The target was a bacterial FHA domain-containing protein.

Target sequence: MAICQCAVCSRYYDDTRFAVCPYCNAQGNAMADEMKTEAYGDAVRSEEKTIGLYFQEQDFDPVTGWLVCVSGTVRGRSFELHMNRNFIGRDRMMDIAITDDPRLCRQKHLSVTYDRRSDHFYIKNENGSVFVNNSPVQKAMELKENDTIRFGSGCYVFVPYCKQERGWQADENR

Starting nanobody, numbered sequentially along the chain: QVQLQESGGGLVQPGGSLRLSCAASGTTGRLIEMGWYRQAPGKERELVASILVDVFTDYAESVEGRFTISRDNVKNTLYLQMNSLKPEDTAMYYCRDENSDSWGQGTQVTVSS

In silico complex, binder last:
Amino acid sequence: MAICQCAVCSRYYDDTRFAVCPYCNAQGNAMADEMKTEAYGDAVRSEEKTIGLYFQEQDFDPVTGWLVCVSGTVRGRSFELHMNRNFIGRDRMMDIAITDDPRLCRQKHLSVTYDRRSDHFYIKNENGSVFVNNSPVQKAMELKENDTIRFGSGCYVFVPYCKQERGWQADENR
Amino acid sequence: QVQLQESGGGLVQPGGSLRLSCAASGTTGRLIEMGWYRQAPGKERELVASILVDVFTDYAESVEGRFTISRDNVKNTLYLQMNSLKPEDTAMYYCRDENSDSWGQGTQVTVSS
Repeated sequence: MAICQCAVCSRYYDDTRFAVCPYCNAQGNAMADEMKTEAYGDAVRSEEKTIGLYFQEQDFDPVTGWLVCVSGTVRGRSFELHMNRNFIGRDRMMDIAITDDPRLCRQKHLSVTYDRRSDHFYIKNENGSVFVNNSPVQKAMELKENDTIRFGSGCYVFVPYCKQERGWQADENR
Repeated sequence: QVQLQESGGGLVQPGGSLRLSCAASGTTGRLIEMGWYRQAPGKERELVASILVDVFTDYAESVEGRFTISRDNVKNTLYLQMNSLKPEDTAMYYCRDENSDSWGQGTQVTVSS
């Protein structure tokens, strides 16, 4: 059972039972119009293994930190956090897809955002419940090194790579 | 305690533009997430746009492509640029600091011929 908030009507439903919000139906899948990666058309989101020389400066997307699963279904796995917003969910199209966690919302259960200007990380409960250090997250809040985060069936520890004197500022464009 | 003061509302013709401002005071740190809400007569207050720090934005479907939320960290001011205004955008507009749950007093936007 994954209790999730509908992005349209704000009501809660079990998204393991319903493919779309049962209260507003056809409006629950507004994700069909996300920006198409084929705007450039070539190897944009295809196999990056074809030739690494296809990467441009704007393709630089380094790791900024990790969520390390310390209990639950995926215990022992780590998940990379990249620049800007990282959406986490069960769906394979999420920035961090944890497809085998049945308590995780399909779409945007939560987000972790690295802001390169402040060199800080922020966590926000989007469609699902999130706890940081045993307190529920109700609005965006700053993550601190070694914070414990509970969402879905798992518990995670936040480990930043980017902190005050360590980061990617020499290679950053923005 | 964070204090918020909106300005920039007014009467405008359909298709026109307005820029709302929200000055924040009473804080020594960076506000994490802020938003613009609106309430039309007889309706519930609804989120129009939000911004996390100063670049990560979300918009209500009804205003996407027409409204732009932005923030000036030096002036500690939140903005809402409203273009292509429609009569259904008529409402009292409120600025909110999401983390302190602080609201401004509101500024009226009226779109009519």

All structures and outcomes here were computed, and none was measured in an experiment.

## Mutant 1: R30F

The first change, R30F, replaced an arginine in the nanobody's CDR1 that only grazed the target's D115, S118 and Y122. Relative to the starting design, our first baseline, the predicted interaction was about as strong. The pose shifted, and the phenylalanine kept just a faint contact with Y122. The arginine's charge probably contributed little here, and the baseline stayed as it was.

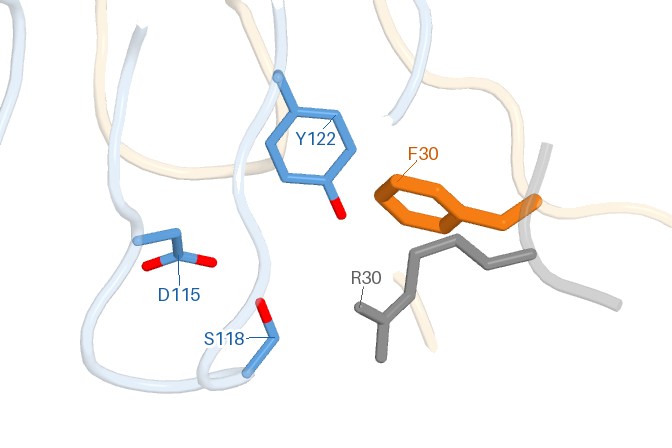
R30F near target D115, S118 and Y122, with the old side chain in gray, the new one in orange and target residues in blue. Only one of the repeated predictions is pictured each time, with dashes for its possible hydrogen bonds; some don't hold up in repeat predictions, and the text doesn't count them.

## Mutant 2: R96Y

R96Y swapped out a CDR3 arginine that sat close to another positive charge, the target's K139. This change was predicted to impair binding. The mutant had no reliable placement on the target, so its contacts could not be read. Removing a repulsion would normally help, which suggests that the arginine had another job, perhaps supporting the loop, or that tyrosine fitted poorly.

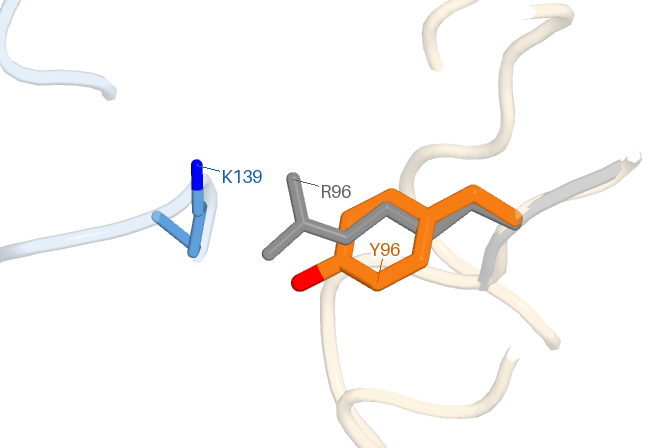
R96Y beside target K139, with the mutant laid onto the earlier design's pose.

## Mutant 3: E98A

Also in CDR3, E98A removed a glutamate that formed a salt bridge with the target's K139. Honestly, this mutant looked like a step backward in the predictions. No dependable pose emerged. Alanine cannot pair with a lysine, so losing the bridge was the likely cost.

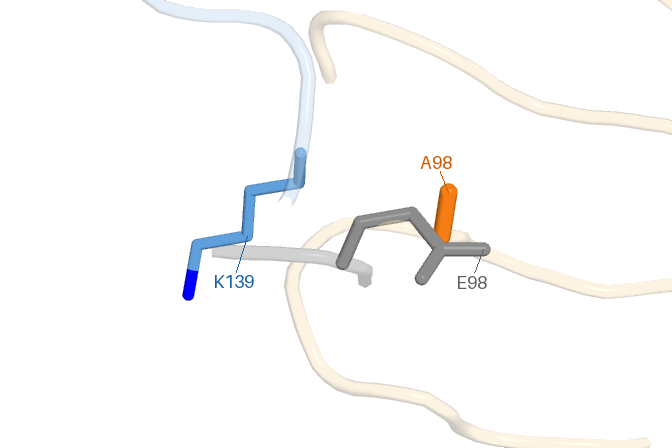
E98A beside target K139.

## Mutant 4: G29S

G29S added a small polar side chain at a CDR1 position with no consistent target contact. The computed result was essentially no change from the baseline. Serine made no lasting contact either, although the binder's F56 lost a backbone hydrogen bond to the target's R85. Position 29 seemed too peripheral for this swap to matter, and the glycine stayed.

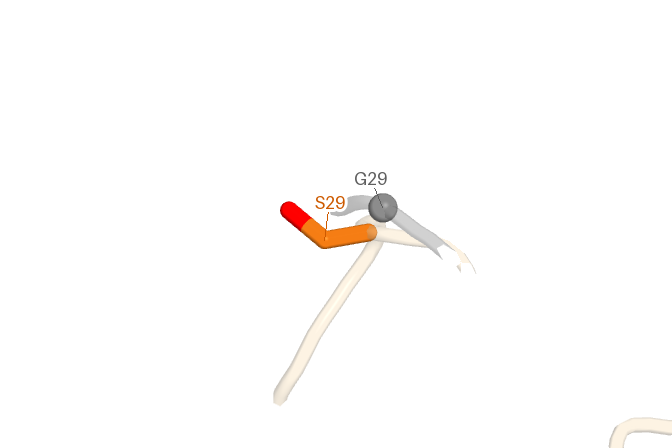
G29S, with no target residue close enough to be drawn.

## Mutant 5: I32L

I32L altered a CDR1 isoleucine that nestled against the target's Y122, A140 and M141. The mutant was predicted to bind more loosely than the baseline, and its position on the target became uncertain. Leucine is just as large and similarly greasy, but it branches one carbon farther from the backbone. This patch probably cared about shape as well as hydrophobicity.

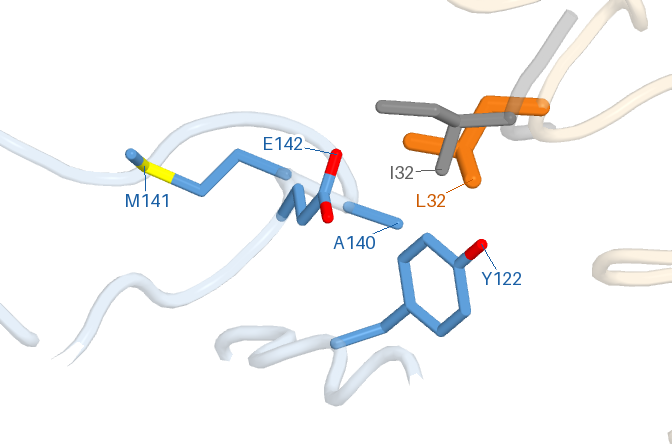
I32L among target Y122, A140, M141 and E142.

## Mutant 6: R30Y

R30Y returned to the CDR1 arginine that brushed the target's D115, S118 and Y122. Compared with the baseline, tyrosine weakened the predicted interaction and left no trustworthy pose. Phenylalanine had been tolerated here, so the ring alone was unlikely to be the trouble. The extra hydroxyl may have been awkward to accommodate, but the contacts did not explain the difference.

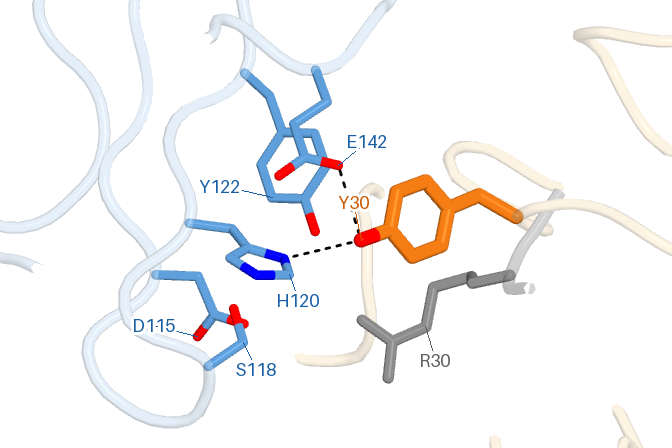
R30Y near target D115, S118, H120, Y122 and E142.

## Mutant 7: V55D

V55D put a negative charge in CDR2, where a valine had lightly touched the target's R117. The change was predicted to improve binding, and it became part of the baseline.

The aspartate still only skimmed R117. Nearby, the backbone hydrogen bond to the target's R85 passed from the binder's F56 to its T57. An acid plausibly suited the neighborhood of the target's R116 and R117, but no salt bridge appeared at this position, so a small adjustment of the loop could also have been responsible.

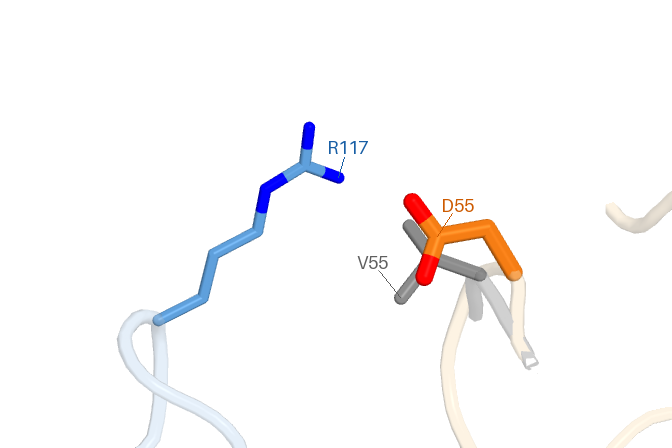
V55D beside target R117.

## Mutant 8: F56R

F56R replaced a CDR2 phenylalanine that lay against the target's N84, T113 and D115. In the predictions, this mutant looked like a big step backward, with no convincing way to sit on the target. Arginine might have paired with D115, but the site is also flanked by the target's R85. A long, positive side chain probably gave up the ring's packing while bringing like charges together.

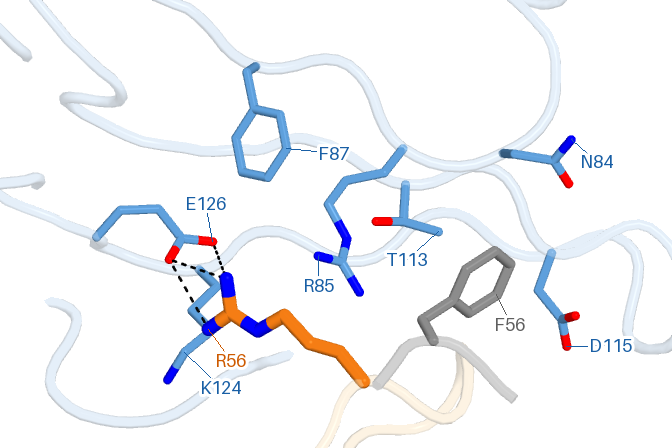
F56R among target N84, R85, F87, T113, D115, K124 and E126.

## Mutant 9: D54E

D54E lengthened a CDR2 acid by one carbon. The original aspartate formed a salt bridge with the target's R117 but also sat near its negatively charged D115. The modelled binding was an improvement on the baseline, so the change was carried forward alongside V55D.

Glutamate kept the bridge, rested against R117 and no longer crowded D115. The extra reach likely let it keep the attraction while escaping the repulsion.

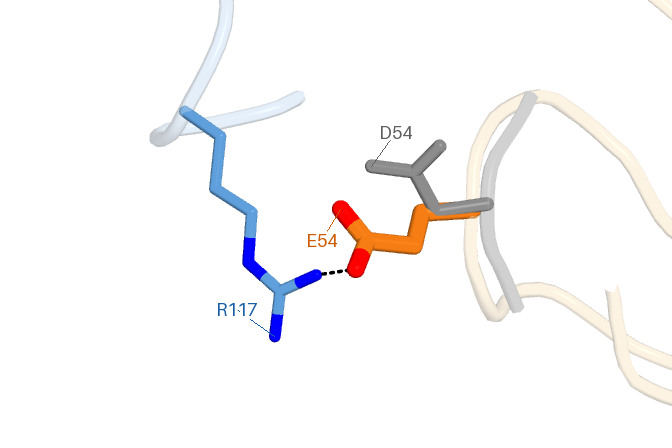
D54E beside target R117.

## Mutant 10: D58E

D58E applied the same lengthening to a CDR2 aspartate that was salt-bridged to the target's R85. This binder was expected to hold more loosely than the baseline, and the change was dropped.

Glutamate kept the bridge to R85 and gained one to the target's K124, but it also came close to the target's E126. That repulsion may have outweighed the new pairing. The value of a longer acid seemed to depend on everything it could reach.

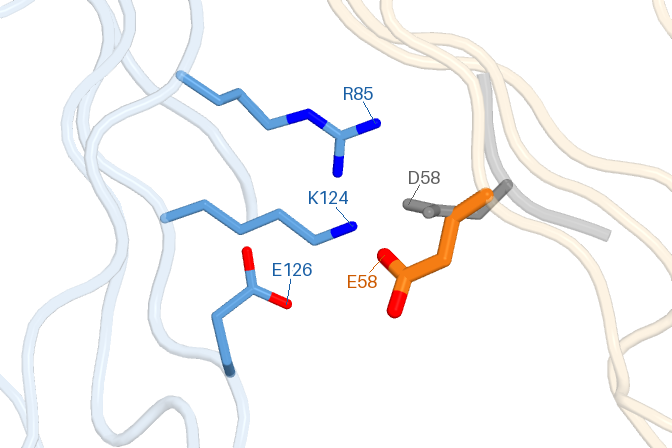
D58E among target R85, K124 and E126.

## Mutant 11: I32T

I32T placed a smaller, polar residue at the CDR1 position that now leaned on the target's Y122 and A140. Relative to the baseline, it made the predicted interaction much weaker, and no clear pose remained. Threonine branches where isoleucine does but offers less nonpolar surface. Together with the leucine result, this suggested that the patch needed both isoleucine's shape and its greasiness.

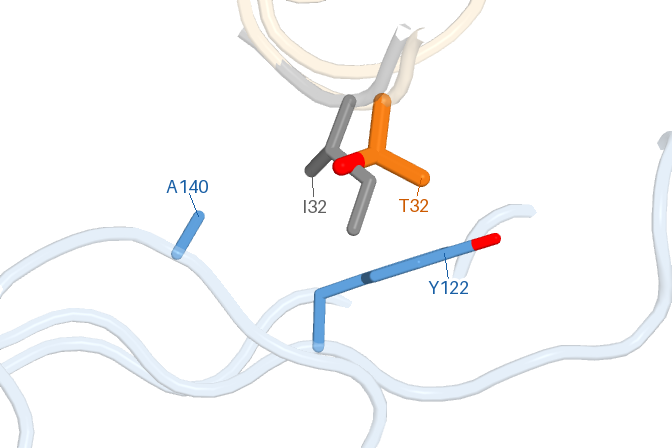
I32T beside target Y122 and A140.

## Mutant 12: V53L/D58E

V53L/D58E combined two CDR2 changes. The valine had rested against the target's D115 and Y122, while the aspartate paired with its R85. Together, the changes were predicted to impair binding badly.

The pose moved, with leucine touching the same residues as valine. Glutamate kept the R85 bridge and again approached the target's E126, this time without bridging to K124. D58E alone had done less harm to the same baseline, so the bulkier leucine probably added to the damage, perhaps by displacing the loop.

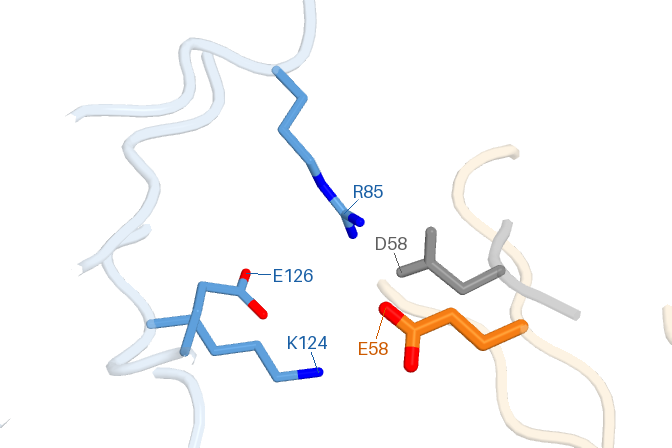
The D58E change of the double mutant, among target R85, K124 and E126.

## Mutant 13: V53G

V53G removed the CDR2 side chain that sat against the target's D115 and Y122. The mutant looked like a step backward in predicted binding and was set aside.

Glycine made only glancing contact with those residues, and the pose shifted. The binder's L52 now reached Y122 and its E54 made a backbone hydrogen bond to D115, while T57 lost its backbone bond to the target's R85. The new contacts apparently did not repay what was lost.

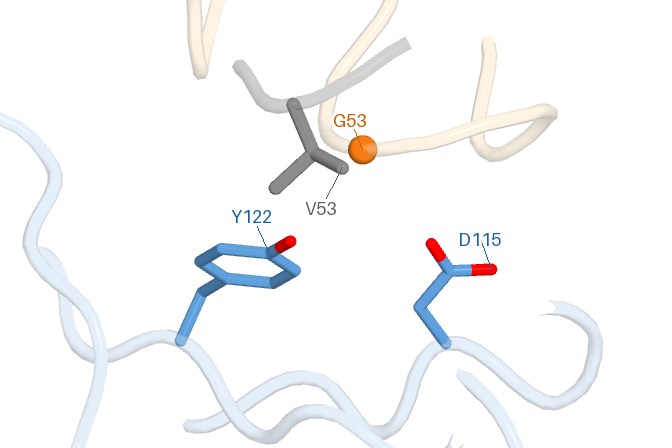
V53G beside target D115 and Y122.

## Mutant 14: V53G/F56T

V53G/F56T shrank two CDR2 residues at once. The valine had contacted the target's D115 and Y122, and the phenylalanine had covered its N84, R85, T113 and D115. The computed outcome was an improvement on the baseline, and both changes were kept.

The pose shifted, again leaving glycine in light contact, bringing the binder's L52 onto Y122 and giving E54 a backbone hydrogen bond to D115. Threonine sat against R85 and T113 and hydrogen-bonded to D115 through both backbone and side chain. E54 also met the target's S118, though it lost its salt bridge to R117, and T57 lost its backbone bond to R85.

Since V53G alone had hurt, F56T made the difference in the glycine background. A small hydroxyl-bearing residue probably let the loop settle along the target's strand at D115. F56T was never tried alone, so whether it needed the glycine remained unknown.

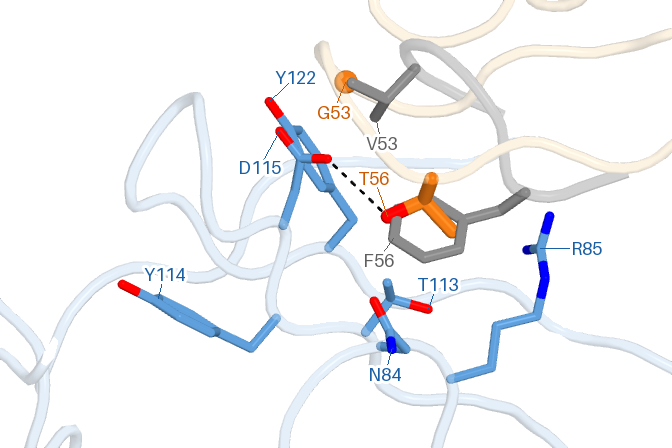
V53G/F56T among target N84, R85, T113, Y114, D115 and Y122.

## Mutant 15: L52R

L52R put a positive charge in place of the CDR2 leucine that now pressed against the target's T113 and Y122. The mutant was predicted to bind far more loosely than the baseline and could not be placed with any certainty. Arginine likely spoiled a snug, uncharged contact, and the target's nearby R85 and K124 would have made its charge unwelcome.

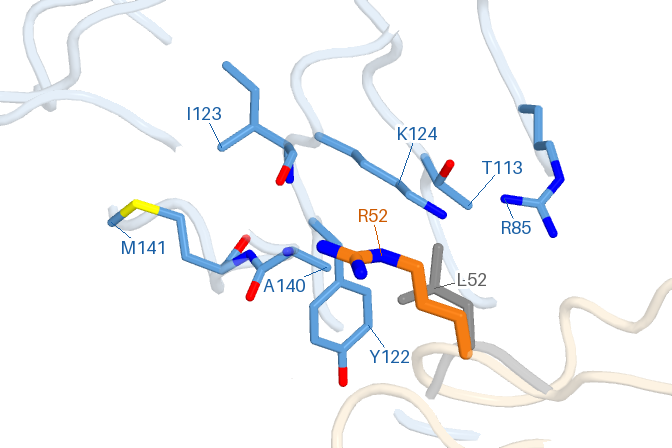
L52R among target R85, T113, Y122, I123, K124, A140 and M141, with the mutant laid onto the earlier design's pose.

## Mutant 16: E54S/D55V

E54S/D55V removed two CDR2 acids, each of which made a backbone hydrogen bond to the target's D115. E54 also lay against the target's R117 and S118, while D55 by now leaned on R117 and formed salt bridges with both R116 and R117. Relative to the baseline, the predicted interaction was about the same, so neither change was kept.

In a shifted pose, both backbone bonds survived, and serine touched R117 and added a hydrogen bond to D115. The salt bridges disappeared, as did the bonds from the binder's T56 to D115 and the packing of its N99 against the target's K139. Serine may have offset those losses, but the two changes could not be separated. The acids did not seem indispensable in this version of the loop.

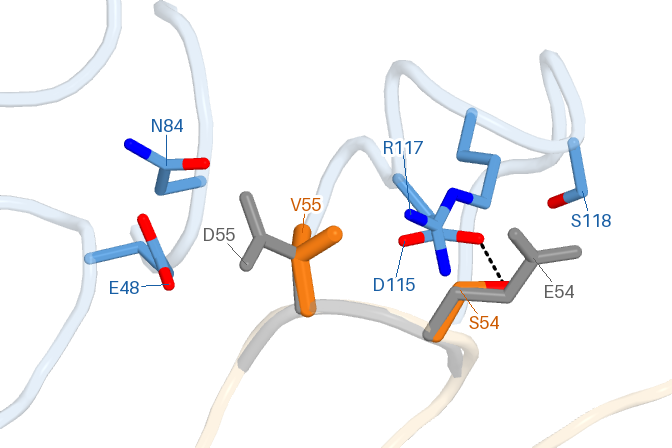
E54S/D55V near target E48, N84, D115, R117 and S118, with the old binder laid onto the new pose.

## What the target wants

The best design was mutant 14, carrying V53G/D54E/V55D/F56T. It had a confidently modelled interface and was predicted to bind far better than the starting nanobody.

Final sequence: QVQLQESGGGLVQPGGSLRLSCAASGTTGRLIEMGWYRQAPGKERELVASILGEDTTDYAESVEGRFTISRDNVKNTLYLQMNSLKPEDTAMYYCRDENSDSWGQGTQVTVSS

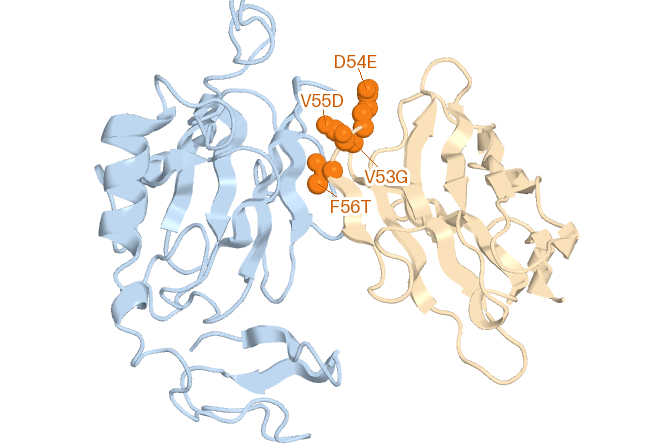
The final complex, with the target in pale blue, the binder in pale orange and the side chains that differ from the start as orange spheres.

The predictions favored a CDR2 that hydrogen-bonded to the target's D115 through positions 54 to 56, with threonine at 56 accompanied by glycine at 53. Acids at 54 and 55, facing the target's R116 and R117, helped when introduced, although a serine and valine pair later did about as well.

Around the target's Y122, the predictions favored nonpolar side chains of the right shape: isoleucine at binder position 32, which also met A140 and M141, and leucine at 52, which also met T113. The short aspartate at 58 paired with the target's R85 while staying clear of E126. The binder's E33 bridged to K124, and its N99 touched K139 and hydrogen-bonded to the backbone of A140, though neither position was varied. R96 and E98 looked worth keeping even without direct contacts in the final model, since replacing either had hurt earlier.

The changes to avoid, on these predictions, were arginine at 52 or 56, leucine or threonine at 32, tyrosine at 30, a longer acid at 58, and probably extra bulk at 53. Glycine at 53 was favored only in the company of threonine at 56.